# Side-chain swaps in an antibody Fv against a copper chaperone

The target was a copper chaperone from Chitinophagaceae, or possibly one domain of it. Its binding site consisted of a helix and the loop that follows it, the start of a strand, a second loop leading into another helix, and the N-terminus.

Target sequence: MEILVFKTNLINTDHINHVKPVLNLHPLIIEWNVDLHDCDKILRVVAENIPAVEVEKILYDAGYVCEALK

Starting Fv: VH: QVQLQESGPGLVKPSETLSLTCTVSGGSMRKFTWSWIRQPPGKGLEWIGYIEVSGSAKYNPSLKSRVTISVDTAKNQFSLNLNSVTAADTAVYYCARAPQRDKGSGGPLDTIVVWGQGTPVTVSS VL: DIVMTQSPLSLPVTPGEPASMSCRSSQSLVNIDGLNLLDWYLQKPGQSPQLLIYLASYRLSGVSDRFSGSGSGTNFTLKISRVEAEDVGVYYCMQSLQLPFTFGPGTKVDIK

Every structure and outcome here came from computation, and no affinity was measured. The prefixes H: and L: mark the antibody's heavy and light chains, while residues without a prefix belong to the target. Numbering runs sequentially along each chain and follows no antibody scheme. Each variant was made from the best design so far, called the parent, and compared with it.

## CDR-L2, from Val22 to Pro51

Modelling of L:Y58V against the target placed it far below the parent. The ring of L:Tyr58 had rested on Val22, in the target's first helix at the site, and with valine the complex could not be placed reliably. Valine is hydrophobic but short, so it may have been unable to reach that surface.

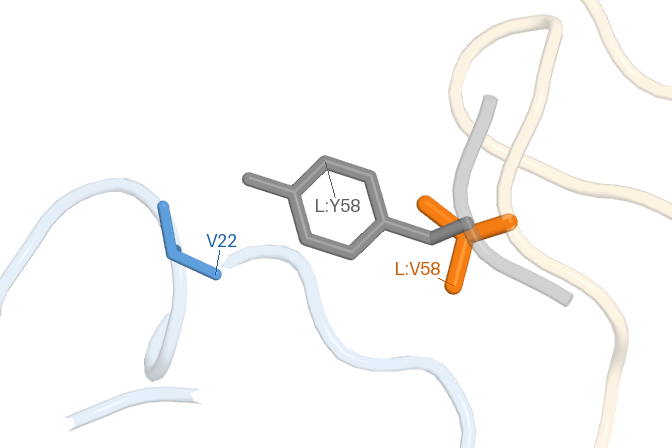
L:Y58V beside Val22, with the old side chain in gray, the new one in orange and the target's residues in blue. Only one of the repeated predictions is pictured each time, with dashes for its possible hydrogen bonds; the description keeps to bonds found in a majority of the models.

The predicted status of L:S61Y was improved affinity. L:Ser61 had touched Pro51 and made a backbone hydrogen bond to Glu54. Tyrosine no longer showed that bond, but lay against Ile50, Pro51 and Glu54. Aromatic rings pack well on proline and aliphatic side chains, and the broader contact probably outweighed the lost bond. This variant became the parent.

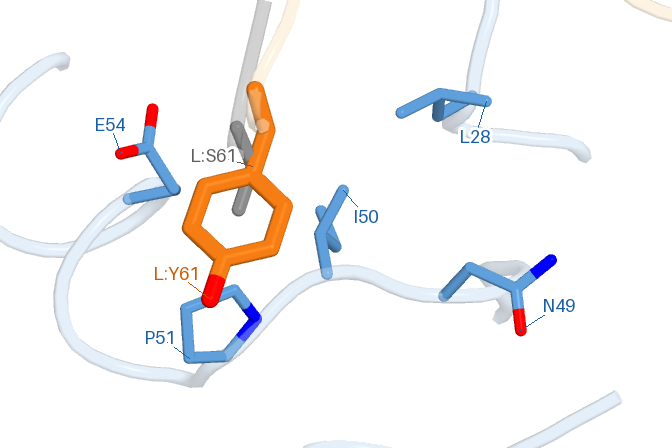
L:S61Y with Leu28, Asn49, Ile50, Pro51 and Glu54.

The thing to know about L:L60F is that it greatly weakened the predicted interaction. L:Leu60 had nestled against Leu28 in the target's central loop, whereas the phenylalanine variant gave no dependable binding arrangement. Both side chains are hydrophobic, which suggests a problem of shape: a larger, flat ring may not fit where a branched leucine did.

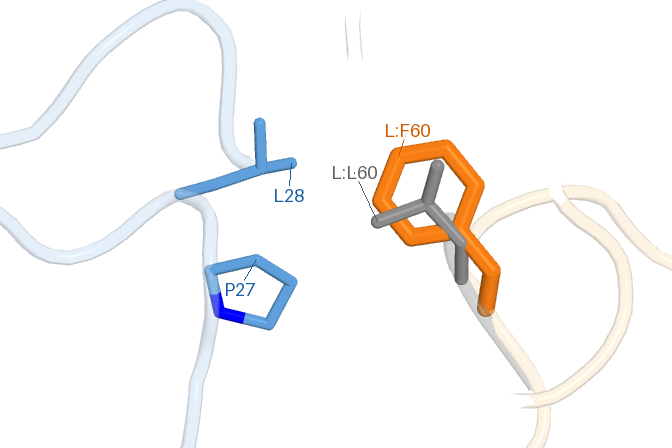
L:L60F next to Pro27 and Leu28.

## CDR-H3 and CDR-L1 around the two loops

Predicted affinity following H:R97Y turned out much lower. H:Arg97, at the base of CDR-H3, had formed a salt bridge with Glu48, which the uncharged tyrosine only grazed. New contacts appeared between H:Gln1 and Asn49 and between L:Leu35 and Leu25. However, H:Arg101 stopped packing against Asn24, and both L:Asp33 and L:Leu35 lost Pro21. The charge pair may therefore have helped seat the wider interface.

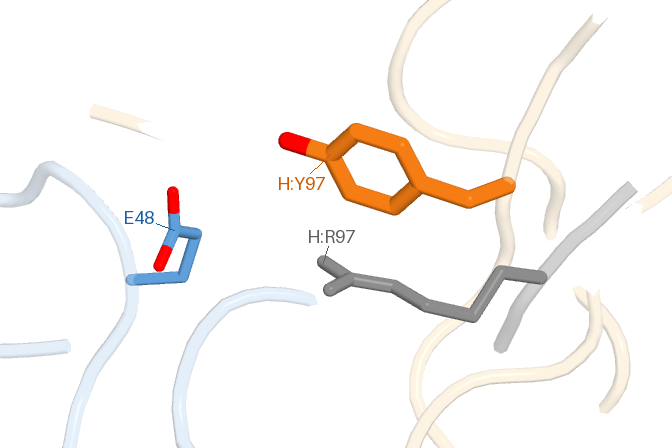
H:R97Y opposite Glu48.

It seemed that H:P99V and L:D33M, placed together in the parent, were highly unfavorable to modelled binding. H:Pro99 had contacted Pro27 and Ile30, but valine kept only Ile30. In CDR-L1, methionine hardly reached Pro21, against which L:Asp33 had sat, and H:Val113 also lost Leu28. Thinner coverage of the central loop could explain the drop, although neither swap was tested alone.

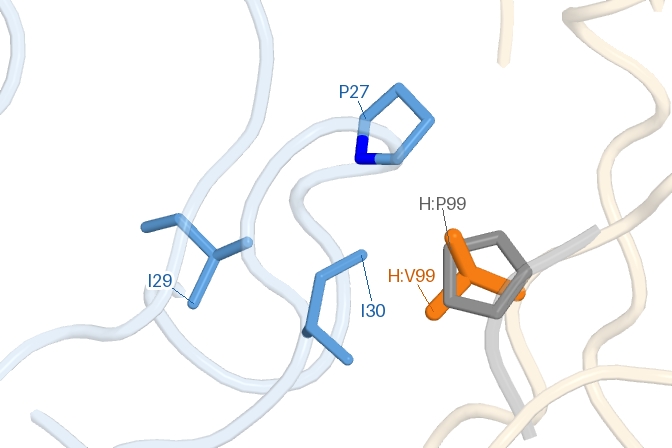
H:P99V with Pro27, Ile29 and Ile30.

## The Pro51 patch and the Asn24 backbone

Computation placed L:Y61D far below the parent. The tyrosine had covered Ile50, Pro51 and Glu54, and with aspartate no trustworthy pose emerged. The swap removed a broad ring from a largely nonpolar patch and probably brought a negative charge close to Glu54. Either effect could have been costly.

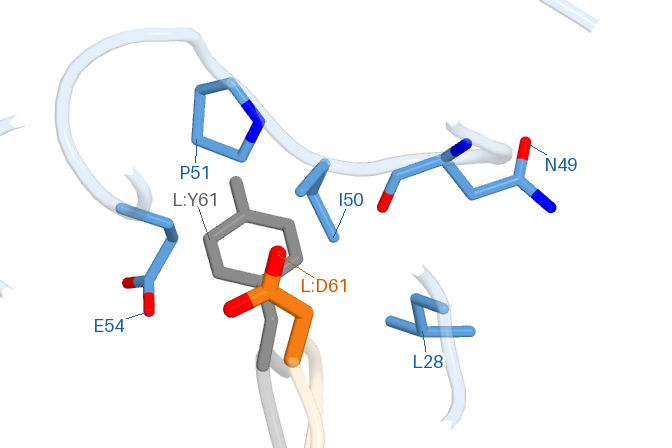
L:Y61D laid onto the parent's pose, with Leu28, Asn49, Ile50, Pro51 and Glu54.

For H:R101N, the predicted status was affinity roughly retained. H:Arg101 in CDR-H3 had hydrogen-bonded to the backbone of Asn24 and leaned on Asn24 and Leu25, while the shorter asparagine made no lasting contact with the target. The arginine thus appeared dispensable in this parent, a reminder that a visible hydrogen bond need not bring a net gain. The parent was kept.

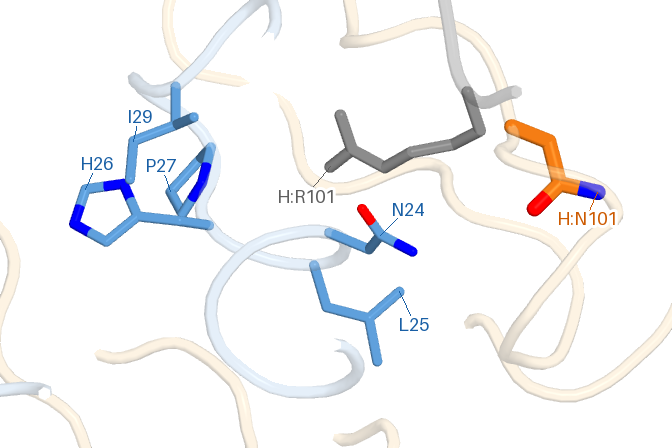
H:R101N near Asn24, Leu25, His26, Pro27 and Ile29.

Combining H:R101T with L:Y61D sharply weakened the predicted interaction. The swaps removed the arginine that met Asn24 and Leu25 and the ring that covered the Pro51 patch, and the resulting complex was too uncertain for new contacts to be read. L:Y61D had caused a large drop by itself, so this variant said little about threonine at H:101.

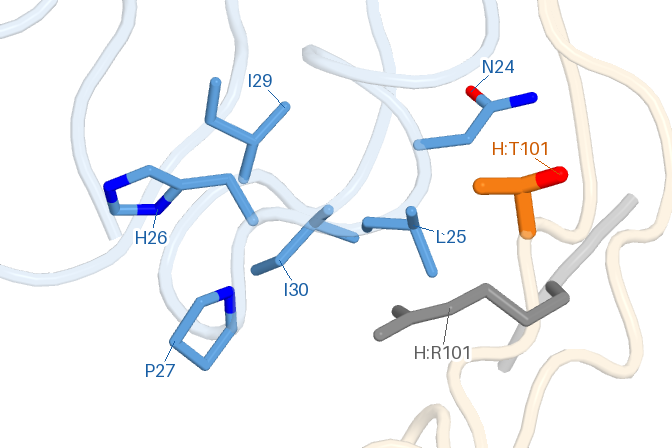
H:R101T with the target's stretch from Asn24 to Pro27, plus Ile29 and Ile30.

## CDR-L2 and the base of CDR-H3

Computed affinity after L:Y58R came out far lower. Where tyrosine had packed against Val22, arginine only brushed Val22 and Ile58, and L:Tyr61 lost its contact with Glu54. Arginine has length, but it is flexible and ends in a charge that suits nonpolar neighbors poorly. Taken with the valine variant, this suggested that the position benefited from a broad ring.

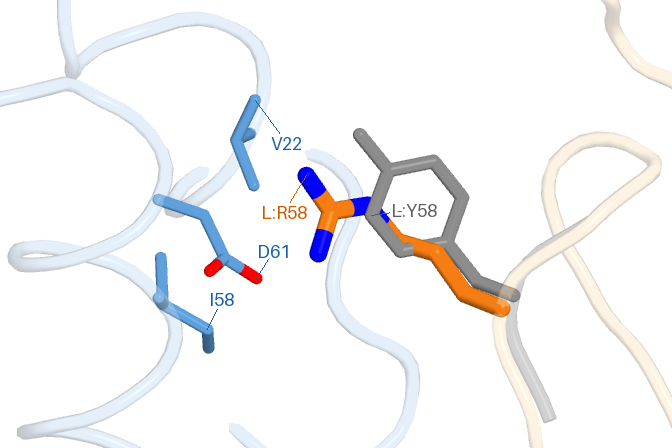
L:Y58R with Val22, Ile58 and Asp61.

H:R97Y together with L:L60Y appeared strongly unfavorable to predicted binding. The parent's salt bridge to Glu48 and its leucine contact with Leu28 both gave way to tyrosines, and no reliable pose was found. H:R97Y alone had already been very damaging. The result was consistent with a ring fitting poorly at L:60, but could not establish it.

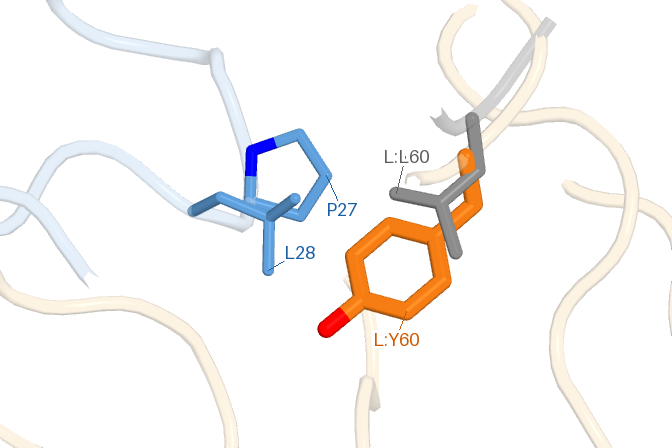
L:L60Y laid onto the parent's pose, beside Pro27 and Leu28.

## The tip of CDR-H3

Modelling put H:D102P above the parent. H:Asp102 had made no consistent contact with the target, whereas proline settled against Asn24 near the end of the helix. Proline also restricts the backbone, so it may have steadied this long loop in a useful shape while adding a little packing surface. The swap was carried forward alongside L:S61Y.

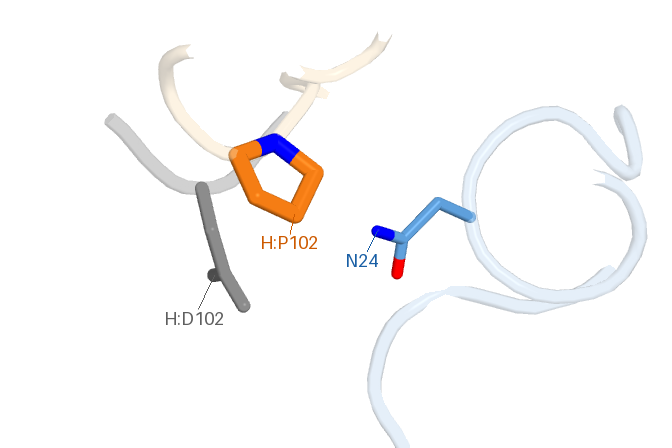
H:D102P beside Asn24.

With H:G104D, expected affinity stayed about level with the parent. The glycine had no stable contact, and aspartate formed a new salt bridge with Lys20. A charge pair at an exposed edge competes with water and can restrict a mobile loop, which may be why it brought no clear benefit. The swap was not adopted.

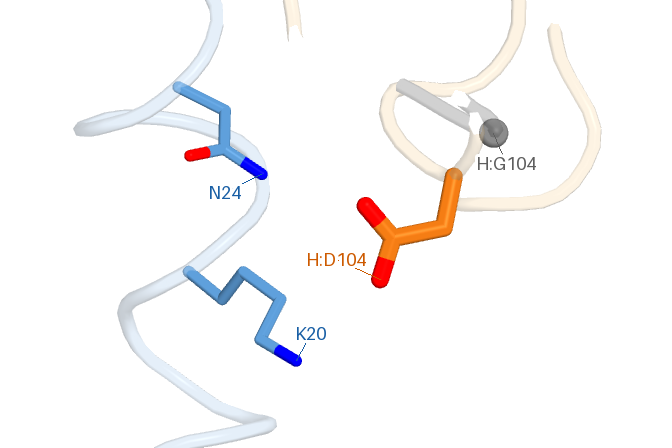
H:G104D with Lys20 and Asn24.

## Light-chain positions facing Pro51 and His26

The main point about L:Y61L is that it weakened the predicted interaction. Leucine preserved the contacts with Ile50 and Pro51 but lacked the tyrosine's contact with Glu54. The setback was smaller than with aspartate. Across serine, aspartate, leucine and tyrosine, the likeliest reading was that this patch rewarded nonpolar coverage and that the large ring supplied it best.

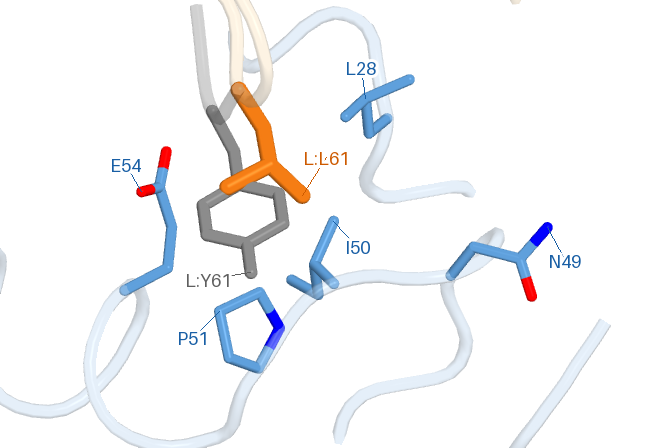
L:Y61L with Leu28, Asn49, Ile50, Pro51 and Glu54.

Predicted affinity following L:Y54Q proved much lower. L:Tyr54, a framework residue just before CDR-L2, had hydrogen-bonded to His26 and packed against both His26 and Pro27. With glutamine, the model could not settle on a convincing complex. Glutamine can form hydrogen bonds but offers no aromatic face, so the ring's fit against the central loop was probably important.

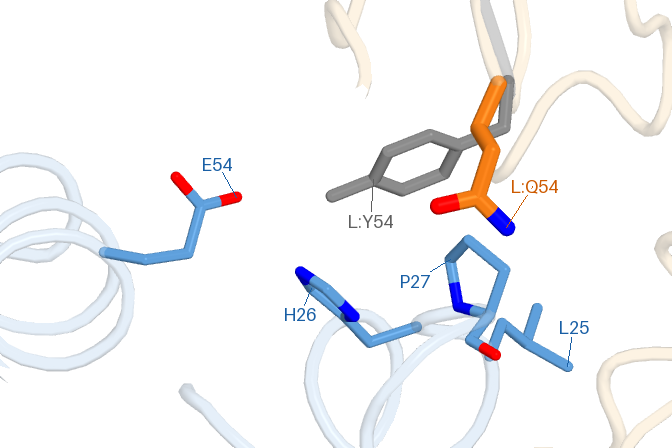
L:Y54Q laid onto the parent's pose, with Leu25, His26, Pro27 and Glu54.

## Glu48, Leu25 and the target's N-terminus

H:R97T and H:R101K, introduced together, seemed very unfavorable to computed binding. Threonine gave up the Glu48 salt bridge and found no steady partner. In this parent, H:Arg101 had bonded to the backbone of Asn24, Leu25 and His26, while lysine bonded to that of Asn24, His26 and Ile29.

The whole pose also moved. H:Gln1 and H:Val2 picked up hydrogen bonds to Asn49 and Glu48, respectively, but H:Pro102 left Asn24, and L:Asp33 and L:Leu35 left Pro21. The loss of Pro21 echoed H:R97Y and cast suspicion on the missing salt bridge, although the two swaps were not separated.

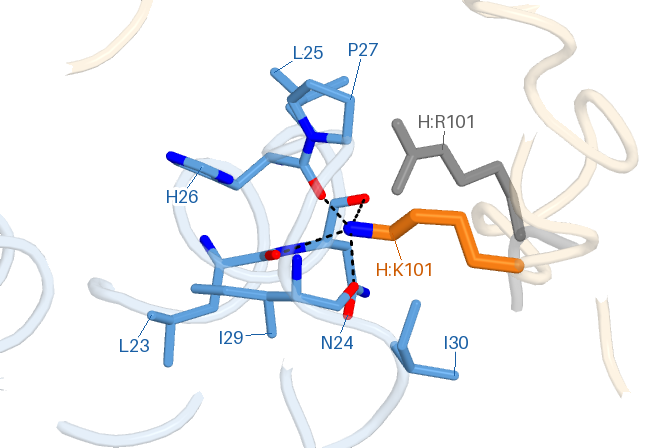
H:R101K with the target's stretch from Leu23 to Pro27, plus Ile29 and Ile30.

The calculation placed H:L109H with L:L37V above the parent. In CDR-H3, histidine packed against Leu25 just as H:Leu109 had. In CDR-L1, L:Leu37 had only skimmed Leu25, and valine made no persistent contact. These contacts did not explain the gain, and neither swap could be credited alone. Both passed into the new parent.

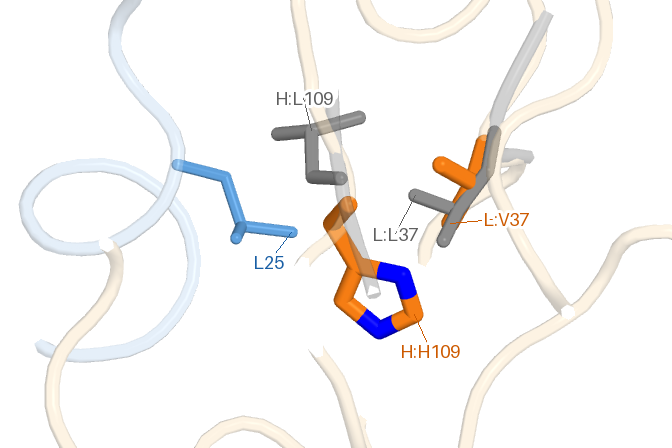
H:L109H and L:L37V around Leu25.

The predicted status of H:F32V was diminished affinity. H:Phe32 in CDR-H1 had spanned Met1 and Ile30, but valine scarcely touched Ile30 and no longer met Met1. H:Ser28 gained a contact with Met1, apparently too little to replace a ring bridging two hydrophobic side chains. The phenylalanine stayed.

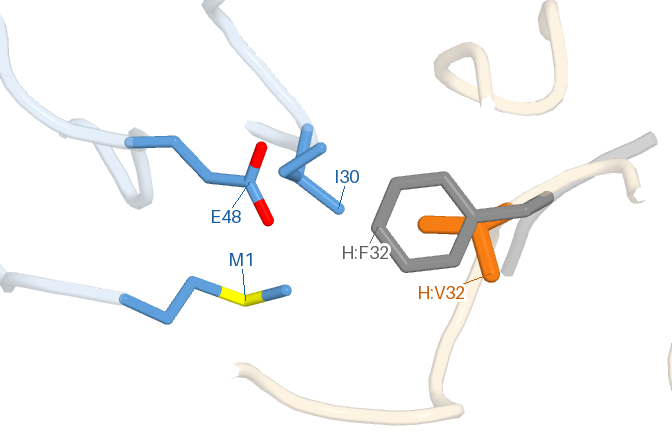
H:F32V with Met1, Ile30 and Glu48.

## What this target wants from a binder

The best design carried L:S61Y, H:D102P, H:L109H and L:L37V. It was predicted to bind far better than the starting Fv, with a confidently modelled interface.

Final Fv: VH: QVQLQESGPGLVKPSETLSLTCTVSGGSMRKFTWSWIRQPPGKGLEWIGYIEVSGSAKYNPSLKSRVTISVDTAKNQFSLNLNSVTAADTAVYYCARAPQRPKGSGGPHDTIVVWGQGTPVTVSS VL: DIVMTQSPLSLPVTPGEPASMSCRSSQSLVNIDGLNVLDWYLQKPGQSPQLLIYLASYRLYGVSDRFSGSGSGTNFTLKISRVEAEDVGVYYCMQSLQLPFTFGPGTKVDIK

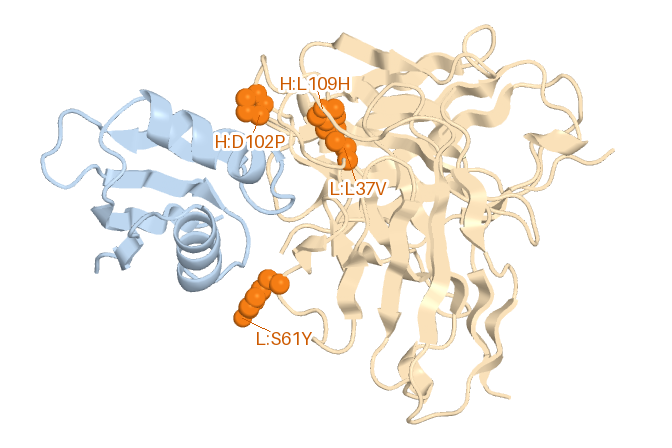
The whole final complex, with the target in pale blue, the binder in pale orange and the side chains that differ from the start as orange spheres.

The predictions favored close coverage of the target's surface from Val22 to Ile30, together with the neighboring Ile50 and Pro51 patch. Aromatic rings did best at four positions: L:Tyr54 on His26 and Pro27, L:Tyr58 on Val22, L:Tyr61 on Ile50 and Pro51, and H:Phe32 on Met1 and Ile30. Against Leu28, leucine was preferred at L:60 over the rings tried.

In CDR-H3, the models favored arginine at H:97 to pair with Glu48, and proline at H:102 against Asn24. Histidine at H:109 was supported only in combination with valine at L:37, and the case for keeping H:Pro99 and L:Asp33 likewise rested on a joint swap. H:101 tolerated asparagine, and an extra salt bridge from H:104 made little difference. H:Lys31 paired with Glu31 in both the starting and final designs, but was never varied.

The predictions argued against replacing the four rings with smaller or charged side chains, adding bulk at L:60, and removing the positive charge opposite Glu48. New contacts at the rim did not make up for such losses.